Designing a minibinder for UPF0301 protein AB433_02970

Our target is UPF0301 protein AB433_02970, from Sphingomonadales.

Here is the target sequence: MSEGEYLKGRILLAMPGMGDPNFDHAVIPIFMHDANGAFGVGVGALREGITLHRILEELDIEPGQAPDCEVHHGGPVEPGRGFVLHGTDYEDDSTMPGGPLGALSSSVAILRAIAEGKGPRQWLIALGYAGWGEGQLDEEMHRHGWYAADGKPELLFETAWHDRWAATWAAEGVDPALLVGQTGTA

And here is the starting binder: MTLKEARKKMIKASDMMDEAREEYEKKKKENPDDEELLKKAKEEFHERHRAAGKIFRYYFPILMKLLDKQ

Structure prediction before any mutation:
Amino acid sequence: MSEGEYLKGRILLAMPGMGDPNFDHAVIPIFMHDANGAFGVGVGALREGITLHRILEELDIEPGQAPDCEVHHGGPVEPGRGFVLHGTDYEDDSTMPGGPLGALSSSVAILRAIAEGKGPRQWLIALGYAGWGEGQLDEEMHRHGWYAADGKPELLFETAWHDRWAATWAAEGVDPALLVGQTGTA
Amino acid sequence: MTLKEARKKMIKASDMMDEAREEYEKKKKENPDDEELLKKAKEEFHERHRAAGKIFRYYFPILMKLLDKQ
């Protein structure tokens, strides 16, 4: 059985009947999961009213070659902290490898690199992150709040945010409408 | 402690987790019928993974705090 499975490198999909409006249609790449907790950055929703140029302006960075793209809602924890999910063709002192998810950086340096045309070829930006304490994600998985999908870079970098939930289910070959049910029917 | 140092510790811990899983999966593939070996291998996997996870969690908030000082 999958008992003791850790979800690092997977993408969590909110189950259709989850009921938590903070995670409705959530798509959360998981960058760490162990016995004592988990960490992920949401990519299934946007931060309203915020784009990349707004962030660069607040950091006193000239936009340069950076597009004025939308910023994802990474999660409720530290909602002002920026994260860039990106390909492995960029690295700085903040960069954490993500396996099939590519890499994750949280520095001002990657934003300057993007502005200067020296950033990674594929990337997306988010503000905030999702965190789970000891046993919390495991318990939520047990209650069928989440589905764990395989991590695939095309789901992050070649799929628009509003399509990501459905596209990830499709990549798994699963119709989420068939999973919606009452407590105890799974 | 510097940003580079904290990052290095976290990456090493993450690599240790991956290595522990890879070694366990290899033993499962090579010894599918040896219940006692697999029980021991699973225990070793969880111990190593938990130890690496503690290192990662110790340095994660340190890294975040160092990033705030940029």

Every structure and every effect on binding that follows is a computed estimate, untested by experiment.

We begin with Lys54→Leu and Leu67→Phe in the binder's second helix. Modelled with the target, this variant is seemingly a weaker binder. Lys54 only grazes the target's Asp34 and Asn36, while Leu67 rests against its Ser94. After the swaps, the binder cannot be placed reliably, so we have no new contacts to explain the loss. The starting design remains the current lead.

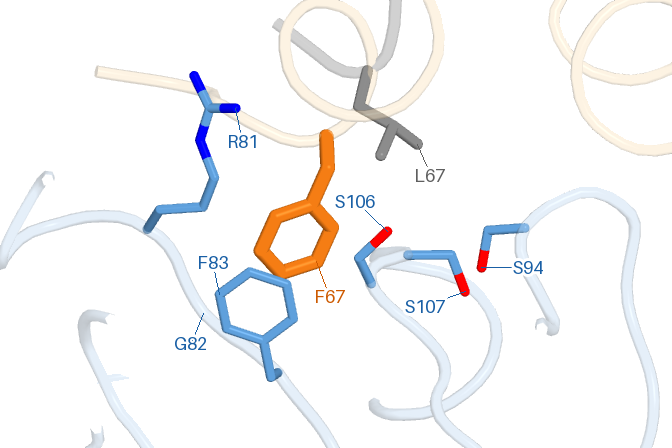
Leu67→Phe near the target's Arg81, Ser94 and Ser106, with the old side chain gray, the new one orange and target residues blue. Only one of the repeated predictions is pictured each time, with dashes for its possible hydrogen bonds; only those that persist from model to model count as bonds in the text.

For Leu63→Phe with Met64→Phe, predicted affinity is higher than the current lead's. Leu63 makes no consistent contact, whereas Phe63 reaches the target's Ser94. Met64 lies against the target's Arg81, and Phe64 adds its Phe83. Broad rings plausibly cover this surface better, although we cannot divide the credit, and the binder's Arg7 loses some contacts elsewhere. We carry both swaps forward.

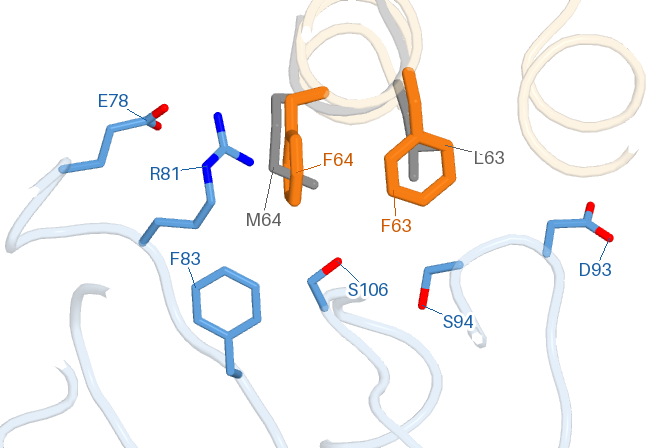
Leu63→Phe and Met64→Phe beside the target's Arg81, Phe83 and Ser94.

Introducing Leu67→Asn is predicted to lower affinity sharply. In the current lead, Leu67 sits against the target's Ser94 and Ser106; with asparagine, no dependable binding arrangement emerges. Those serines are polar, but they seem to favor a nonpolar neighbor, perhaps because an amide is costly to pull out of water. We keep leucine.

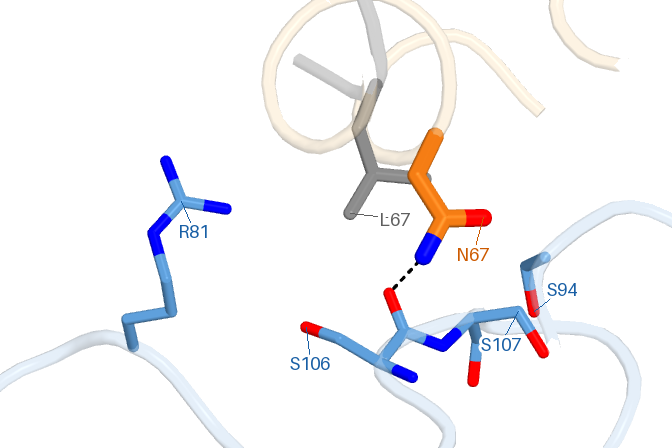
Leu67→Asn near the target's Ser94 and Ser106.

The variant with Phe64→Met and Leu67→Tyr looks like a much weaker binder in the model. It removes the ring touching the target's Arg81 and Phe83 and puts a ring by its Ser94 and Ser106. The resulting placement is too uncertain to read. Both designs with an aromatic at 67 have lost ground, which could mean crowding, but each carries a second swap.

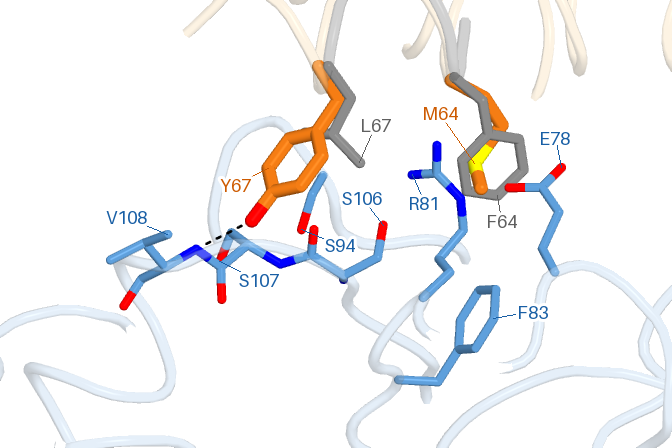
Phe64→Met and Leu67→Tyr near the target's Arg81, Phe83, Ser94 and Ser106.

With Phe45→Tyr and Leu67→Ile, computed affinity rises above the current lead's. In the second helix, Phe45 leans on the target's Tyr6; Tyr45, with its added hydroxyl, instead hydrogen bonds to the backbone of the target's Gly4. Ile67 touches the same serines as leucine, and the binder's Phe63 now also reaches the target's Met96. Either swap could contribute, and both join the current lead.

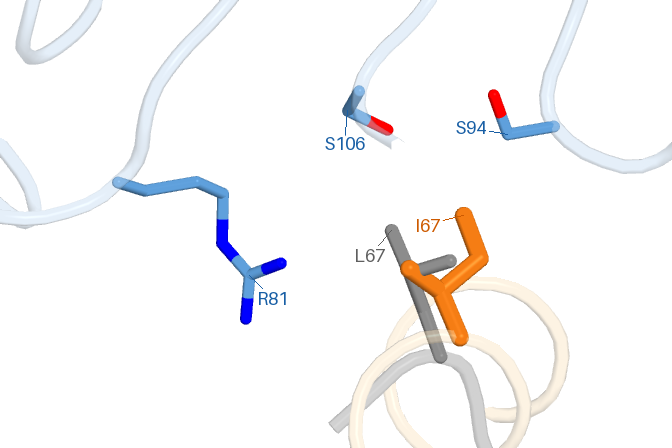
Leu67→Ile beside the target's Ser94 and Ser106.

Introducing Phe56→Trp, in the middle of that helix, raises predicted affinity substantially. Phenylalanine touches the target's Met32 and Met96. Tryptophan keeps Met32 and trades Met96 for Phe39, so its larger ring system seems to suit this hydrophobic patch on the target's strands. Next door, the binder's Arg57 gains a salt bridge to the target's Asp34 and moves its hydrogen bond from the backbone of Asn36 to that of Gly37. This design becomes the current lead.

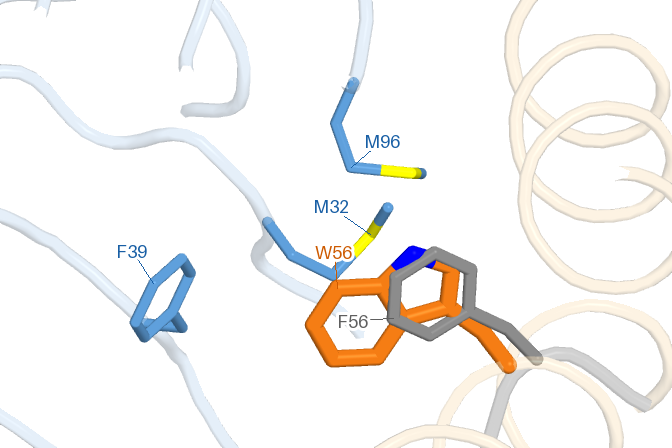
Phe56→Trp among the target's Met32, Phe39 and Met96.

Modelled in complex, the variant with Ser14→Met and Ile67→Leu is seemingly no different as a binder. Ser14, in the first helix, hydrogen bonds to the target's Lys8, while methionine lies against the target's Met32 and Pro97. Leu67 keeps both serine contacts and adds the target's Ser107. Hydrophobic contact may make up for the lost hydrogen bonding, but we adopt neither swap.

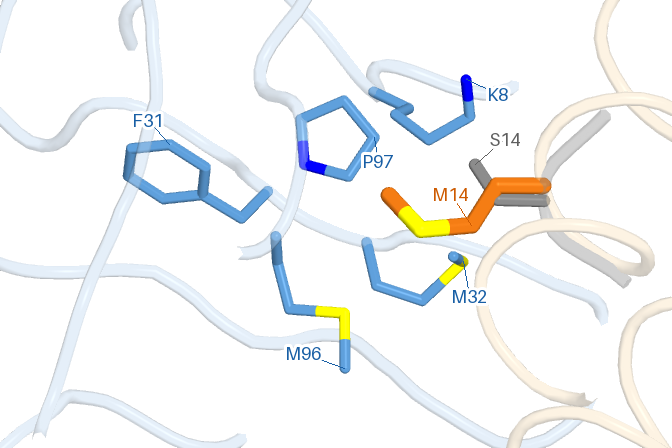
Ser14→Met near the target's Lys8, Met32 and Pro97.

For His46→Phe with Phe64→Leu, predicted affinity is similar to the current lead's. The ring at binder position 46 goes from touching the target's Glu3 and Gly4 to touching Gly4 and Tyr6. Leu64 keeps the target's Arg81 but loses Phe83. So a ring at 64 appears dispensable here, unless Phe46 is compensating. The current lead stands.

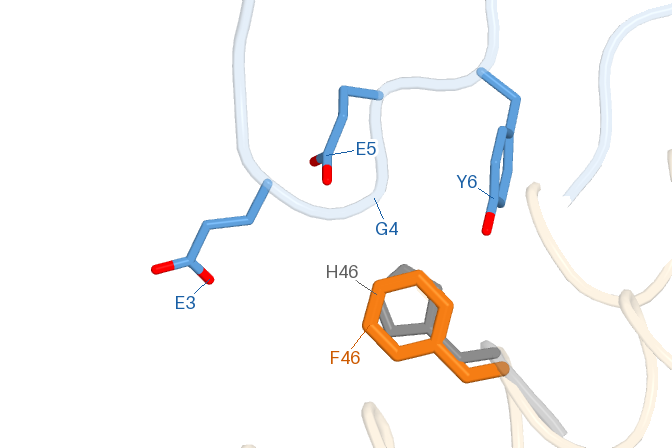
His46→Phe beside the target's Glu3, Gly4 and Tyr6.

Introducing Leu3→Phe and Phe63→Val is expected to reduce affinity greatly. Leu3, at the start of the first helix, touches the target's Asp93, and Phe63 spans its Ser94 and Met96. The variant has no trustworthy modelled position on the target. Valine may be too short for that span, though the added bulk at position 3 could also be responsible.

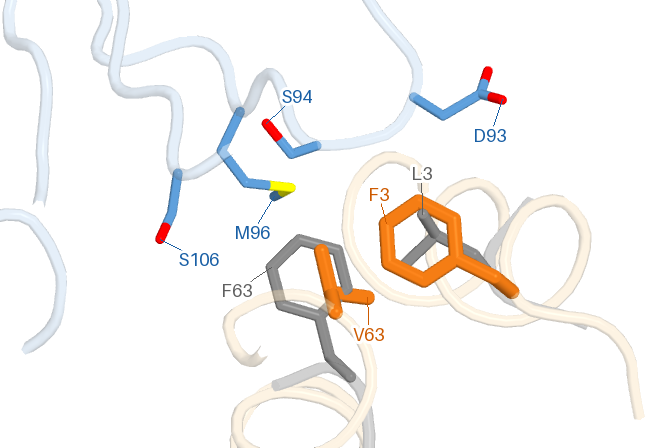
Leu3→Phe and Phe63→Val near the target's Asp93, Ser94 and Met96.

The Ile67→Leu variant, modelled on its own, seems to bind about as well as the current lead. Leucine again touches the target's Ser94 and Ser106 and adds Ser107. These two similarly sized, nonpolar side chains look interchangeable, which hints that Tyr45 mattered more in their earlier shared gain. Isoleucine stays.

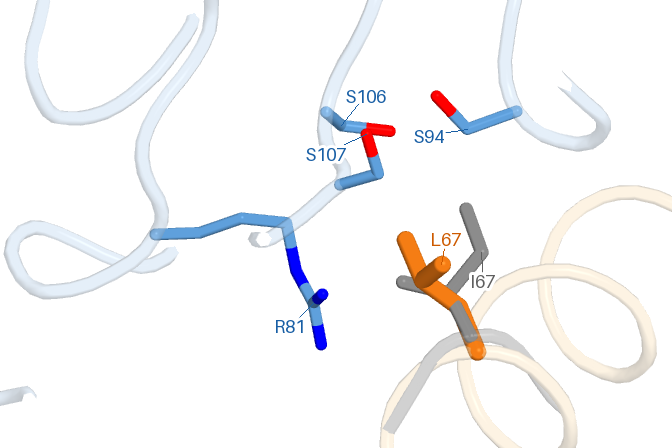
Ile67→Leu beside the target's Ser94, Ser106 and Ser107.

With Arg7→Lys and Tyr45→His, computed affinity falls far below the current lead's. Like arginine, Lys7 forms a salt bridge to the target's Glu91 and hydrogen bonds to its Thr95 backbone, though it no longer nestles against Glu91 and Asp93. Tyr45 only brushes the target's Gly4 and Tyr6 in the current lead, and His45 rests on Tyr6. The binder's Ser14 also loses its backbone hydrogen bond to the target's Lys8. These modest changes do not readily explain so large a drop.

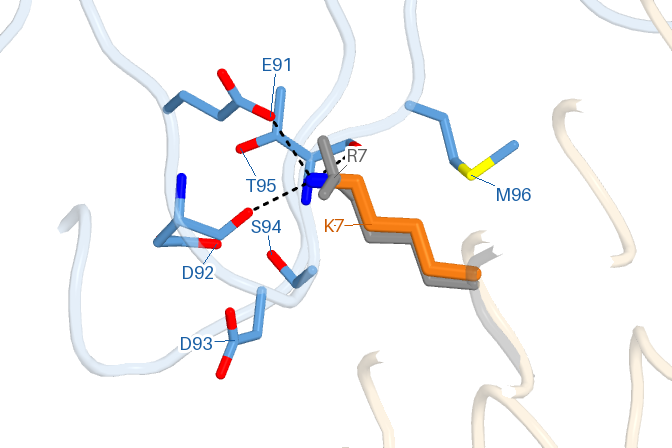
Arg7→Lys near the target's Glu91, Asp93 and Thr95.

Introducing Ile67→Glu lowers predicted affinity steeply. Glutamate hydrogen bonds to the target's Ser106 and the backbone of Ser107, but gives up Ser94, and the binder's Phe63 loses the target's Met96. New hydrogen bonds need not be a net gain: these probably fail to repay the cost of partly burying a charge. We keep isoleucine.

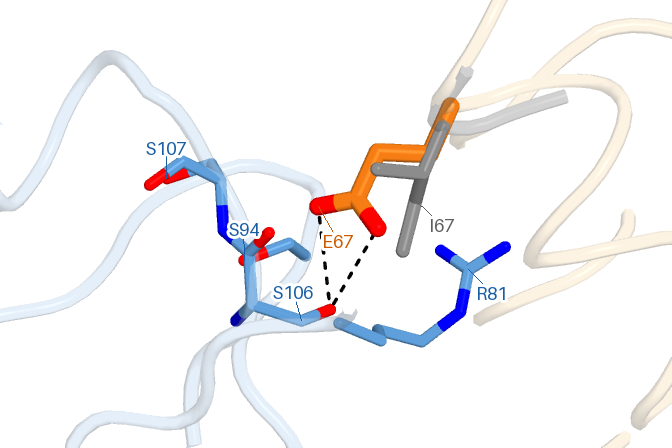
Ile67→Glu beside the target's Ser94, Ser106 and Ser107.

The variant with Phe63→Leu and Phe64→Thr is, as modelled, a far weaker binder. Leu63 loses the target's Ser94 and Met96 and only skims Asp93, while Thr64 keeps Arg81 without Phe83. The binder's Phe60 also loses the target's Tyr129. Shrinking both rings seems to loosen this end of the helix, so they stay.

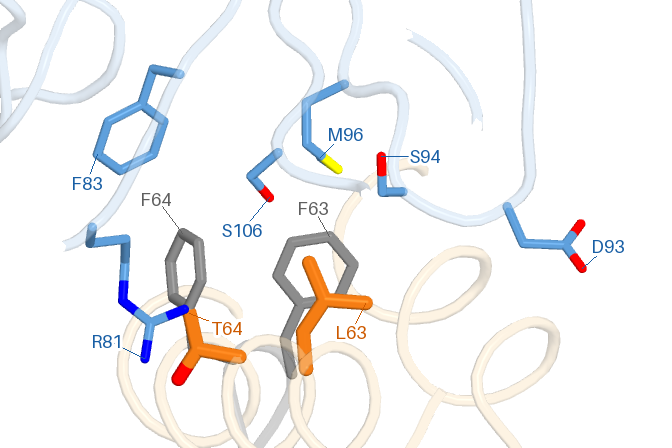
Phe63→Leu and Phe64→Thr near the target's Arg81, Phe83, Ser94 and Met96.

For Leu3→Phe with Phe63→Leu, expected affinity is much lower than the current lead's. The old side chains touch the target's Asp93, Ser94 and Met96, but the new ones cannot be located with confidence. Leucine is longer than the valine we saw at 63, yet the result is alike. Because Phe3 is present both times, we cannot separate the two positions.

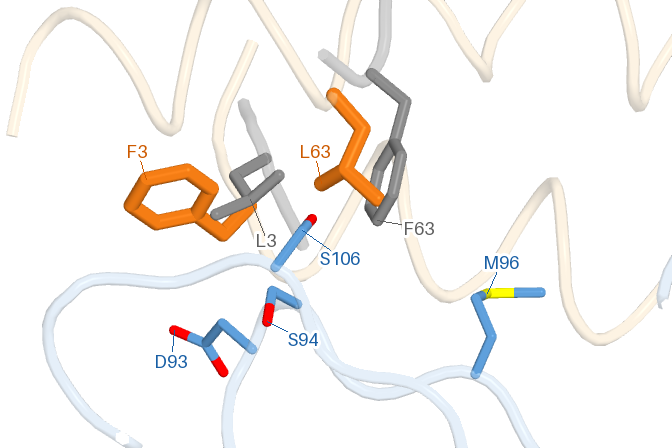
Leu3→Phe and Phe63→Leu near the target's Asp93, Ser94 and Met96.

Introducing Arg7→Lys alone leaves predicted affinity about where it was. Lysine preserves the salt bridge to the target's Glu91, the contact with Asp93 and the hydrogen bond to the Thr95 backbone, and adds one to the Asp92 backbone. Either positive side chain seems to suit this acidic loop. That points to Tyr45→His, alone or in combination, as the source of the earlier drop. Arginine stays.

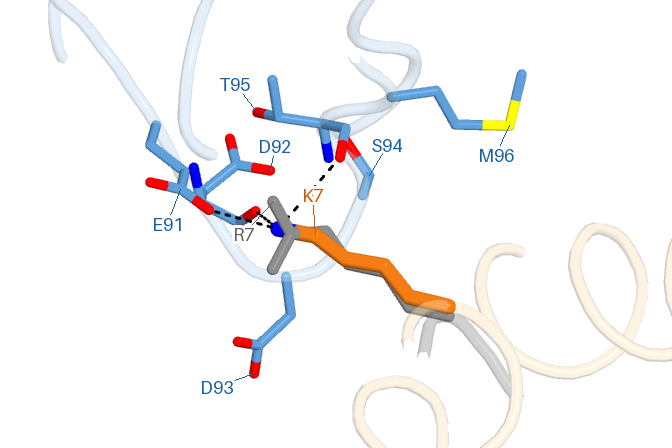
Arg7→Lys beside the target's Glu91, Asp92, Asp93 and Thr95.

Modelled with the target, the variant with Ser14→Asp and Phe63→Leu is seemingly a much weaker binder. Asp14 replaces serine's hydrogen bonds to the target's Lys8 with a salt bridge. Leu63 keeps the target's Met96 but loses Ser94. The charge pair looks reasonable, and the recurring losses without Phe63 make the missing ring the likelier cause, though this design does not isolate it.

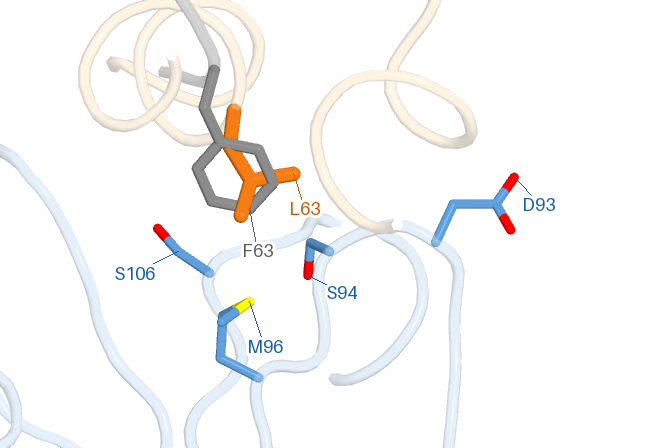
Phe63→Leu near the target's Ser94 and Met96.

With Met10→Tyr and Phe63→Gln, computed affinity is far below the current lead's, and the binder shifts on the target. Tyr10, in the first helix, keeps methionine's contact with the target's Met96, adds Pro97 and hydrogen bonds to Lys8. Gln63 leaves the target's Ser94 and Met96 for Ser106, while the binder's Ile11 and Met17 lose the target's Met96 and Met32, respectively. Either swap might disturb the hydrophobic fit, and we keep neither.

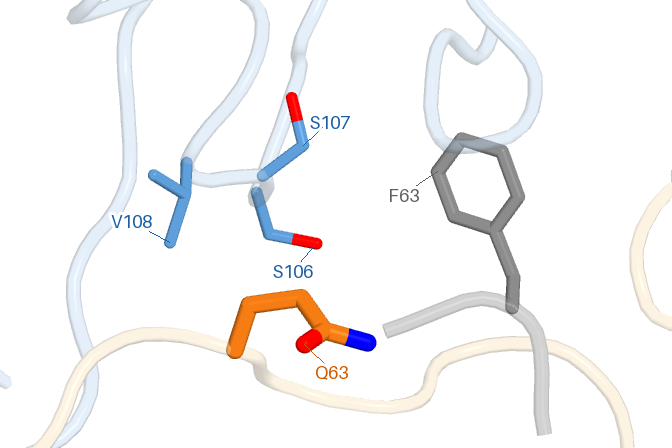
Phe63→Gln near the target's Ser106, Ser107 and Val108, with the old binder laid onto the new pose.

Introducing Arg57→Glu is predicted to leave affinity roughly unchanged. Arginine forms a salt bridge to the target's Asp34 and a hydrogen bond to its Gly37 backbone. Glutamate loses both and brings a like charge close to Asp34, while still touching Asn36. The contacts do not explain this tolerance, though surrounding water may screen the charges. We retain arginine.

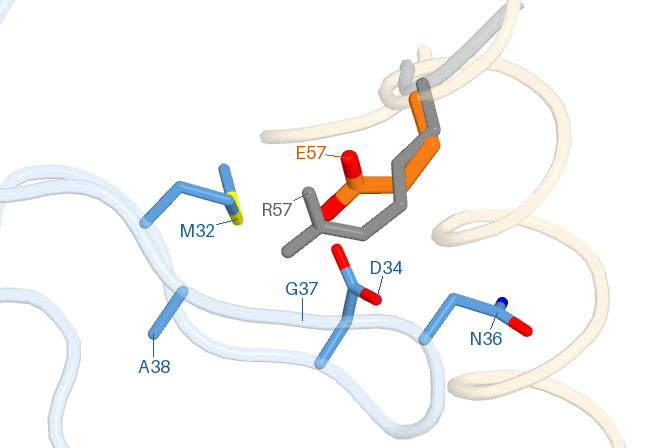
Arg57→Glu beside the target's Asp34, Asn36 and Gly37.

The best design overall is therefore the one completed by Phe56→Trp, which also carries Phe45→Tyr, Leu63→Phe, Met64→Phe and Leu67→Ile. Its interface is modelled with confidence, and its predicted binding is far stronger than that of the starting design.

Here is its sequence: MTLKEARKKMIKASDMMDEAREEYEKKKKENPDDEELLKKAKEEYHERHRAAGKIWRYYFPIFFKLIDKQ

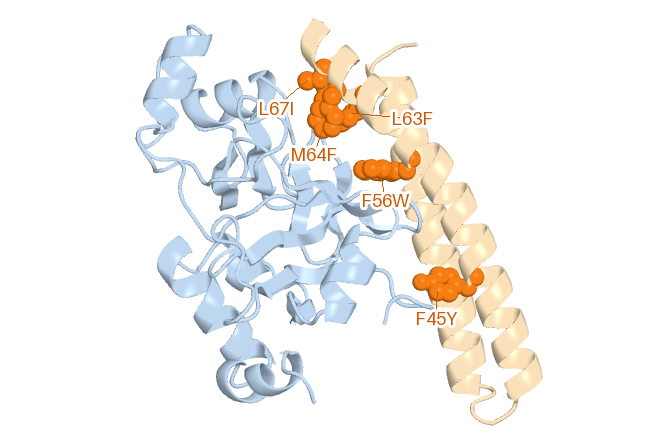
The whole final complex, with the target pale blue, the binder pale orange and side chains that differ from the start as orange spheres.

So what does this target want? The predictions favor a hydrophobic face along the binder's second helix. The clearest gain comes from tryptophan at 56, against the target's Met32 and Phe39. Phenylalanine is favored at 63, spanning the target's Ser94 and Met96: every replacement loses heavily, although always alongside another swap. At 64, phenylalanine reaches the target's Arg81 and Phe83, with leucine tolerated in one pairing. Position 67 calls for isoleucine or leucine against the target's Ser94 and Ser106. Tyrosine is favored at 45, although its slight contacts do not show why.

On the first helix, the models accept arginine or lysine at 7, facing the target's Glu91, and keep Met10, Ile11 and Met17 against the target's Met96, Pro97 and Met32. Binder positions 14, 46 and 57 seem more forgiving. The predictions argue against asparagine or glutamate at 67 and, less directly, against rings at 67, smaller or polar side chains at 63, phenylalanine at 3 and histidine at 45. Across these designs, they favor well-fitted nonpolar contact more consistently than an extra hydrogen bond or salt bridge.